A nanobody against a pectinesterase inhibitor domain

The binder covers a largely helical face of a pectinesterase inhibitor domain-containing protein from Actinidia, together with the loop at the start of the target's chain. The surface mixes hydrophobic side chains with charged ones. Every structure here is computed, and every effect on binding is a prediction rather than a measurement.

Target sequence: MCMKLMKADSRTSDANNRLLTEIAIDLAYNKAQDIYRDLTGVVYYSYDSQYREPCSRNYNDAIRDLEQTKKIFTDGDYDQIPDQVSKAADDIRDCKNQFDRSDINDSKELKKRNTELEVLCDVVKASSKYLRHRNDNDN

Starting nanobody: QVQLQESGGGLVQAGGSLRLSCAASGSISSMFLAGWYRQAPGKQRELVAVILDDSMGYADSVKGRFTISRDNAKNTVYLQMDSLRPEDTAVYYCNAIISTSTLPQYWGQGTQVTVSS

A model of the two together, with the target as the first chain:
């Protein structure tokens, strides 16, 4: 039996999942911005900026995708959230793959933060699947 | 198997403070996303606060009054509850998502918080 990322519970309200989704999107956005800023700041200590420059584009794109995810959430278009946040997760995953192949190592901390952001996007995706469309919200 | 154990609940007067603890034990790799939920009698369980690393999120009803934190060395998550109100009366449950390929979710047994007016 495959275990769900977020346990489905008949006692868990739509409001709980809505709040968790909102918080998780905000956490992901803020974390992506913090990592992007730190990537830019670390450039002065690296001899090979090409690896960081591709990551910077990935994070720029991920930040844009997370902004759009927040907009979709605010508009109540919850069915679109999984696909939109997956675009951000794909960019984050592509950056992780570049870290894994690079001879120029940043730090374990950056790889850890990248993985945490990826998982946070998965939390958004999982929690959003329990949200009802705005017009169906009766409880 | 991972077990979560809450402690620190009790009876307190309105305006008072309590600190809840949630200790993780067993075959734990890492608490990735931890949180507190609460359930008042006759109501659904509601999210109170979550923590990921050093980043925190709160329900509007507790912002400015509650603070979530964690101690990774002790595998423990805390909820500092200040300026308590009677409507904060509930059973408080710890929740954690463990960092594995399936991201399993665990719940504690709950601790009662009662705020008298």
């Amino acid at each position: 039996m495959c275990m769900k990322l977020m346990k489905a519970d008949s006692r868990t309200s739509d409001a709980n999942n809505r709040l968790l989704t909102e918080i998780a999107i905000d956490l992901a956005y803020n974390k992506a911005q913090d990592i992007y800023r730190d990537l830019t700041g670390v450039v002065y200590y690296s001899y090979d900026s090409q690896y960081r420059e591709p990551c910077s584009r990935n994070y720029n794109d991920a930040i844009r995708d997370l902004e759009q995810t927040k907009k979709i959430f605010t508009d109540g278009d919850y069915d679109q959230i999984p696909d939109q946040v997956s675009k951000a997760a794909d960019d984050i995953r592509d950056c992780k793959n570049q870290f894994d192949r690079s001879d120029i190592n940043d730090s374990k901390e950056l790889k850890k933060r990248n993985t945490e952001l990826e998982v946070l996007c998965d939390v958004v995706k999982a929690s959003s699947k329990y949200l009802r469309h705005r017009n169906d919200n009766d409880n | 198997q991972v077990q979560l154990q809450e402690s620190g609940g009790g009876l307190v007067q309105a305006g008072g403070s309590l600190r809840l603890s949630c200790a993780a034990s067993g075959s734990i790799s890492s608490m990735f996303l931890a949180g507190w939920y609460r359930q008042a009698p006759g109501k659904q369980r509601e999210l109170v606060a979550v923590i990921l690393d050093d980043s925190m999120g709160y329900a509007d009803s507790v912002k400015g009054r509650f603070t979530i934190s964690r101690d990774n060395a002790k595998n423990t998550v805390y909820l500092q509850m200040d300026s308590l109100r009677p409507e904060d009366t509930a059973v408080y449950y710890c929740n954690a998502i463990i960092s594995t390929s399936t991201l399993p979710q665990y719940w504690g047994q709950g601790t009662q918080v009662t705020v008298s007016s």

Residues are numbered sequentially along each chain, not by an antibody scheme. Mutations are always in the binder, whose variable loops are CDR1, CDR2 and CDR3. Each trial is compared with the reference, the best design so far.

1. Q: What do Ser99Ala and Ser101Gly, made together in CDR3, do? A: Their predicted effect is positive, and both enter the reference. Neither serine has a steady target contact. Ala99 now rests against the target's Val119, while Gly101 still makes no lasting contact. The binder's Phe32 leaves Val119, but its Met31, Leu52 and Leu103 gain contacts with the target's Thr115, Glu116 and Asp122, respectively. A methyl group plausibly suits valine better than a hydroxyl does, though neither mutation can take the credit alone.

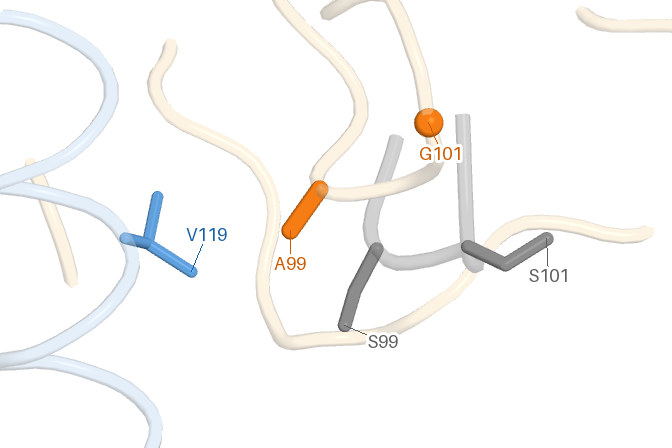
Ser99Ala and Ser101Gly with the target's Val119, showing old side chains in gray, new ones in orange and target residues in blue. The close-ups each come from a single predicted structure, whose polar contacts are dashed; the discussion ignores those that don't recur across predictions.

2. Q: How does Ser55Trp in CDR2 fare? A: The predicted effect is strongly negative. Serine lies against the target's Leu27, and tryptophan reaches Ile23 as well. However, the binder's Met31 loses Thr115 and its Leu52 loses Glu116, while Phe32 returns to Val119. The large ring may gain its local contact at the expense of the fit on the neighbouring helix.

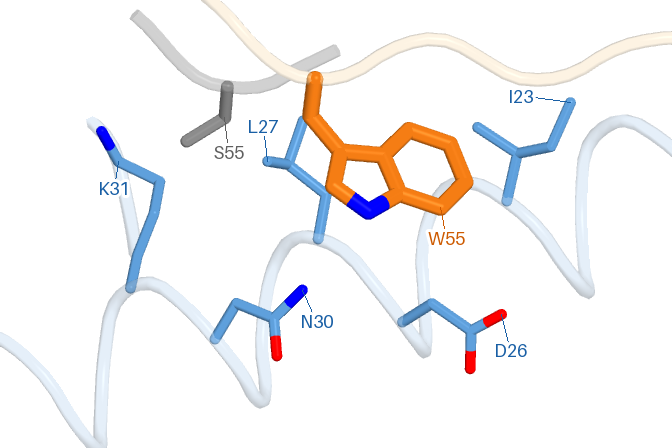
Ser55Trp with the target's Ile23, Asp26, Leu27, Asn30 and Lys31.

3. Q: What follows from Tyr58Asp in CDR2? A: This mutation has a negative predicted effect. Both side chains only graze the target's Ile23, but the binder's Ser55 loses its contact with Leu27. The tyrosine may help hold CDR2 in position.

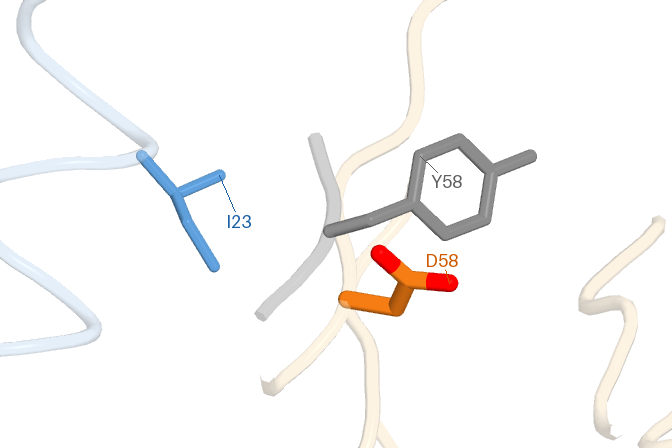
Tyr58Asp with the target's Ile23.

4. Q: What happens with Ser55Thr? A: The predicted effect is negative. Threonine keeps serine's contact with the target's Leu27 and adds a hydrogen bond to Lys31, so the contacts do not explain the decline. Since tryptophan also falls short, this position may have little tolerance for anything larger than serine.

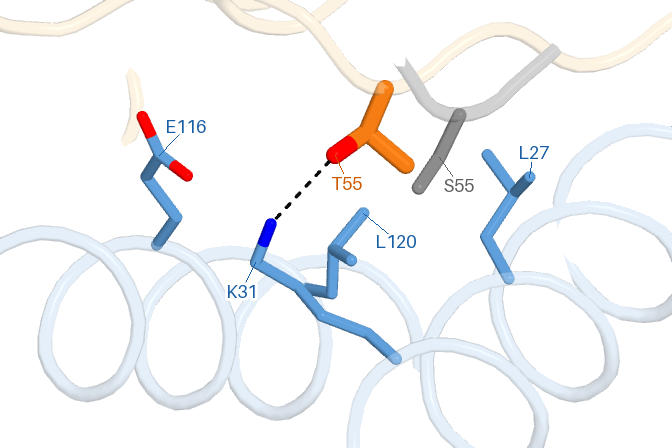
Ser55Thr with the target's Leu27, Lys31, Glu116 and Leu120.

5. Q: And Tyr58Asn? A: Here the predicted effect is negative. Asparagine gives up tyrosine's faint touch on the target's Ile23, and the binder's Ser55 again comes away from Leu27. Neutral asparagine and charged aspartate share this result, which points to the missing aromatic ring more than to charge.

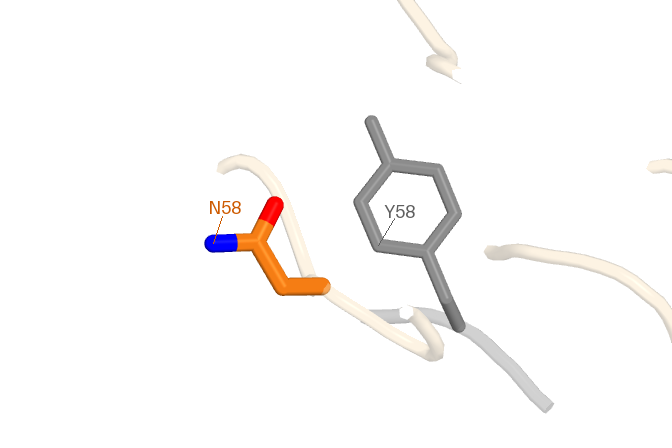
Tyr58Asn, with the old binder laid onto the new pose and no target residue near enough to draw.

6. Q: What does Pro104Glu do in CDR3? A: It has a large negative predicted effect. Neither residue holds a steady target contact, yet the binder shifts. Its Phe32 gains the target's Val119 and Leu120, and its Leu47 trades Leu20 for Asn16, while the Met31 contact with Thr115 and the Leu52 contact with Glu116 disappear. Proline restricts the backbone, so replacing it may loosen the loop.

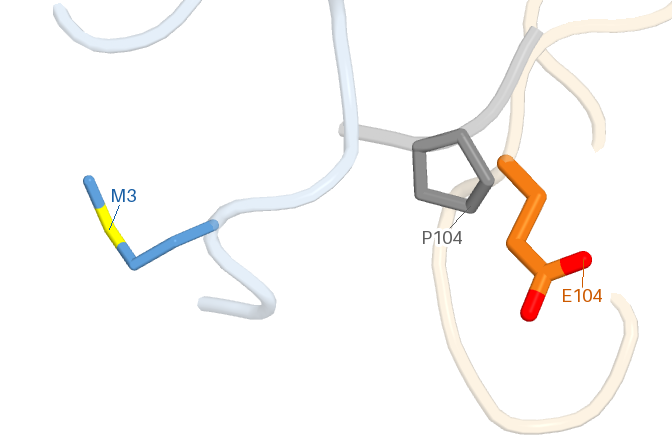
Pro104Glu with the target's Met3.

7. Q: How does Pro104Phe compare with the reference? A: The predicted effect is strongly negative. Phenylalanine finds no steady partner either, and the pose moves. The binder's Asp53 switches its salt bridge from the target's Lys112 to Lys31, Leu52 moves from Glu116 to Leu27, Phe32 meets Glu116, and Met31 leaves Thr115. An acidic and an aromatic replacement both do badly, consistent with a structural role for proline.

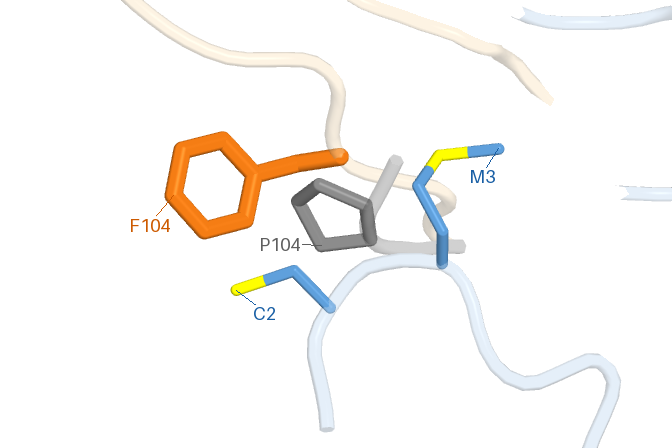
Pro104Phe with the target's Cys2 and Met3.

8. Q: What comes of Val50Phe in CDR2? A: The predicted effect is negative by a wide margin. Valine sits against the target's Ile23. With phenylalanine, the binder cannot be placed reliably, so its new contacts are unknown. The ring may be too large for the space, but that is only a guess.

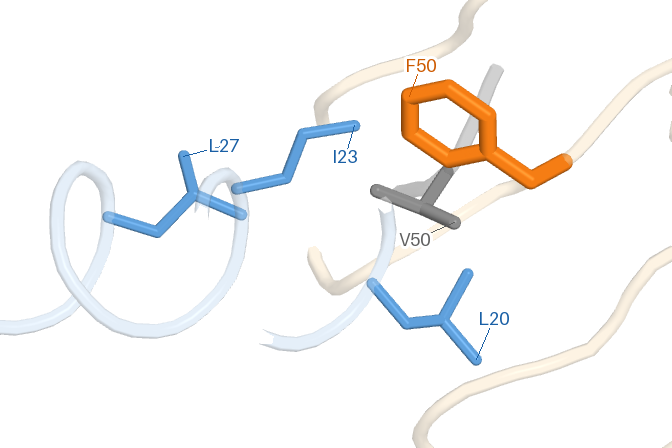
Val50Phe with the target's Leu20, Ile23 and Leu27.

9. Q: What is the result of Leu33Ile in CDR1? A: The swap has a negative predicted effect. Both isomers contact the target's Val123, but with isoleucine the binder's Met31 loses Thr115 and its Leu52 loses Glu116. Branching closer to the backbone may alter how the binder sits on this helix.

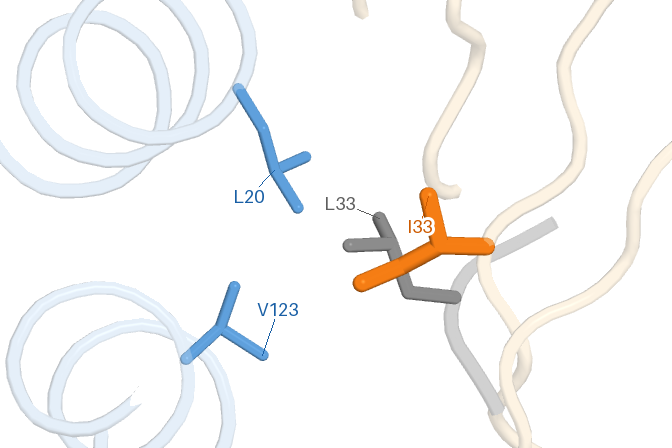
Leu33Ile with the target's Leu20 and Val123.

10. Q: How does Met31Ile in CDR1 turn out? A: The predicted effect is positive, and Ile31 joins the reference. Methionine lies against the target's Thr115 and Glu116, whereas isoleucine keeps only Thr115. Elsewhere, the binder's framework residue Trp107 gains contact with Arg11. A shorter, less flexible side chain may settle more readily against threonine's methyl group.

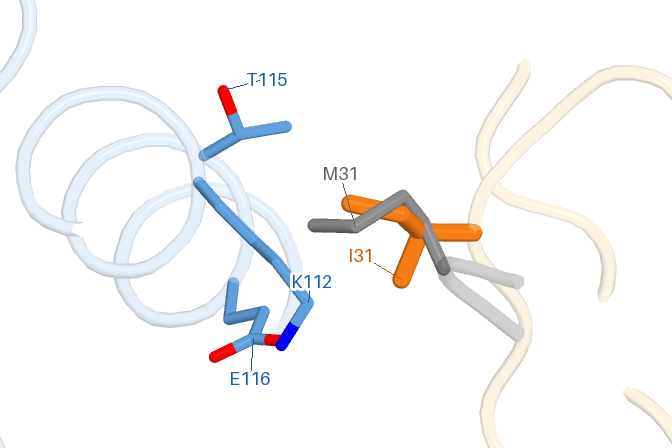
Met31Ile with the target's Lys112, Thr115 and Glu116.

11. Q: What does Gly57Met bring to CDR2? A: Its predicted effect is strongly negative. Glycine only brushes the target's Ile23 and Leu27, while methionine presses on both and on Asp26. The pose shifts: the binder's Phe32 gains Val119 and its Val50 gains Ile23, but Ile31 loses Thr115 and Tyr37 loses Asn16. Arg45 also moves away from the like-charged Arg11 of the target. Glycine's lack of a side chain probably lets the loop lie close to the helix.

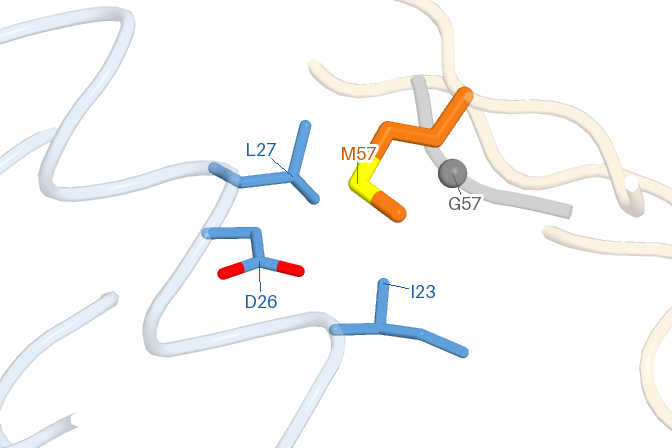
Gly57Met with the target's Ile23, Asp26 and Leu27.

12. Q: What happens with Pro104Met? A: The predicted effect is large and negative. Where proline has no steady contact, methionine just skims the target's Lys4. The binder's Phe32 gains Val119, but Ile31 loses Thr115, and both Leu52 and Asp53 lose their packing against Glu116. As with glutamate and phenylalanine, the missing backbone constraint is a likely cause.

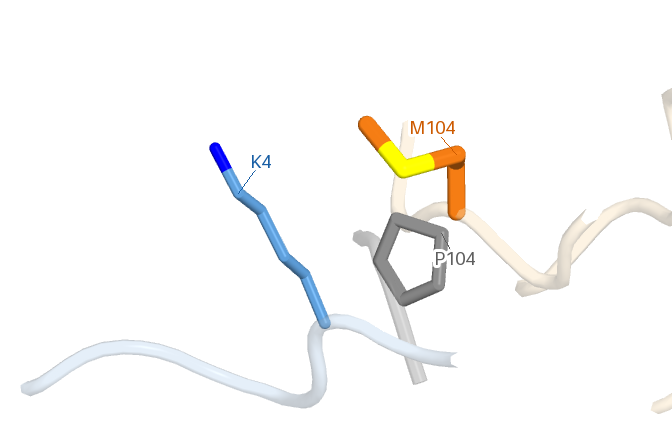
Pro104Met with the target's Lys4, the old binder laid onto the new pose.

13. Q: What does Asp53Gly do in CDR2? A: The predicted effect is positive, so Gly53 is carried into the reference. Aspartate forms a salt bridge with the target's Lys112 but also presses against the negatively charged Glu116. Glycine drops the bridge and only grazes Glu116, while the binder's Trp107 gains contact with Asp9. Relief from repulsion may outweigh the lost bridge, and glycine's backbone freedom could also contribute.

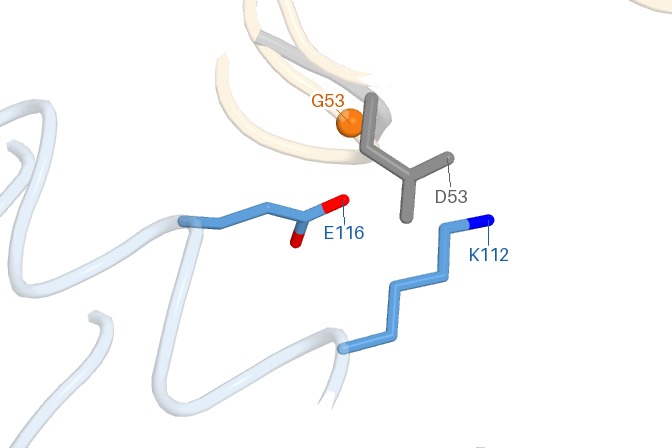
Asp53Gly with the target's Lys112 and Glu116.

14. Q: How do Leu52Ser in CDR2 and Ile97Phe in CDR3 fare together? A: The pair has a strongly negative predicted effect. The binder adopts a different pose. Leu52 spans the target's Glu116, Val119 and Leu120, whereas serine contacts Leu27 instead. Position 97 moves from the target's Met6 to Leu5. Losing leucine's broad hydrophobic contact is a plausible cause, but the two mutations cannot be judged separately.

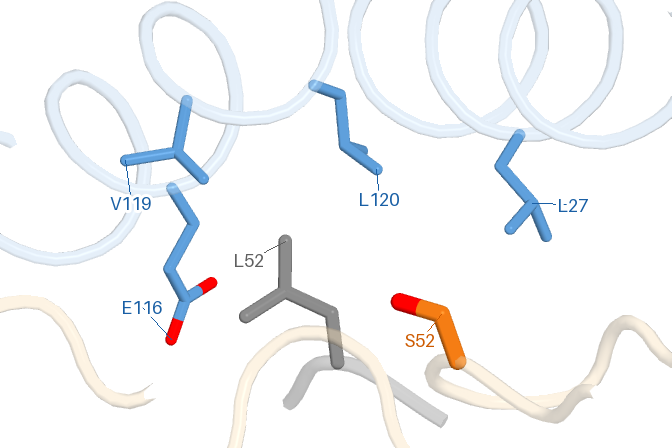
Leu52Ser with the target's Leu27, Glu116, Val119 and Leu120.

15. Q: What follows from Met56Ala in CDR2? A: The predicted effect is about neutral, and the reference keeps methionine. Either residue makes only glancing contact with the target's Leu27, suggesting that the longer side chain adds little.

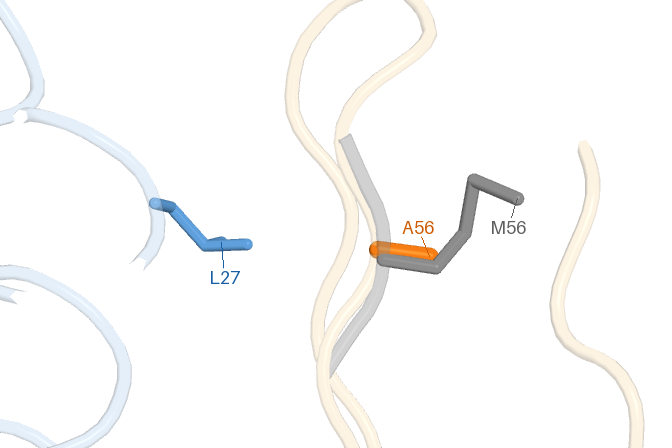
Met56Ala with the target's Leu27.

The best design is the one from trial 13, carrying Met31Ile, Asp53Gly, Ser99Ala and Ser101Gly. It is predicted to be far better than the start, and its interface is modelled with confidence.

Final nanobody: QVQLQESGGGLVQAGGSLRLSCAASGSISSIFLAGWYRQAPGKQRELVAVILGDSMGYADSVKGRFTISRDNAKNTVYLQMDSLRPEDTAVYYCNAIIATGTLPQYWGQGTQVTVSS

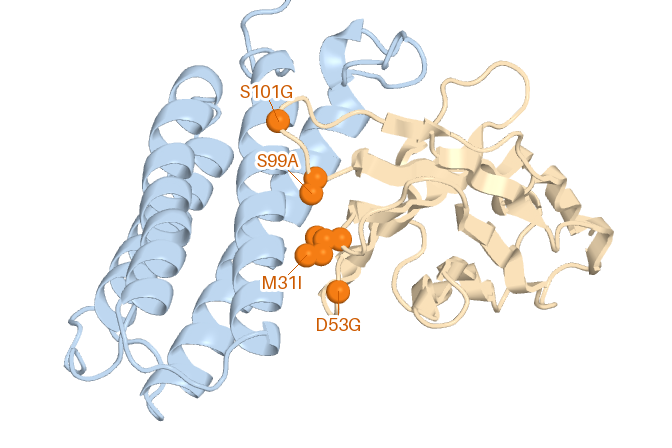
The whole final complex, with the target in pale blue, the binder in pale orange and side chains that differ from the start as orange spheres.

Against this target, the predictions favor aliphatic side chains along the helix from Thr115 to Val123. The binder's Ile31 meets Thr115, Leu52 covers Glu116, Val119 and Leu120, Ala99 meets Val119, Leu33 meets Val123, and Leu103 spans Asp122 and Val123. On the neighbouring helix, its Leu47 lies against Leu19 and Leu20, and the backbones of Arg45 and Leu47 hydrogen-bond to Asn16. Along the target's opening loop, the binder's Pro104 touches Met3 in the final model, Gln105 forms a backbone hydrogen bond with Lys4, Ile97 meets Met6, and Trp107 covers Asp9, Arg11 and Thr12. These framework contacts and the Gln105 bond are not tested by mutation.

The predictions also favor small residues in the binder's CDR2, namely valine at 50, glycine at 53 and 57, and serine at 55, alongside tyrosine at 58 and proline at 104 in CDR3. They argue against bulk facing the target's Ile23 and Leu27, an aspartate beside its Glu116, and isoleucine at binder position 33. An extra local contact is no guarantee of a better design, especially when it comes with a disturbed fit elsewhere.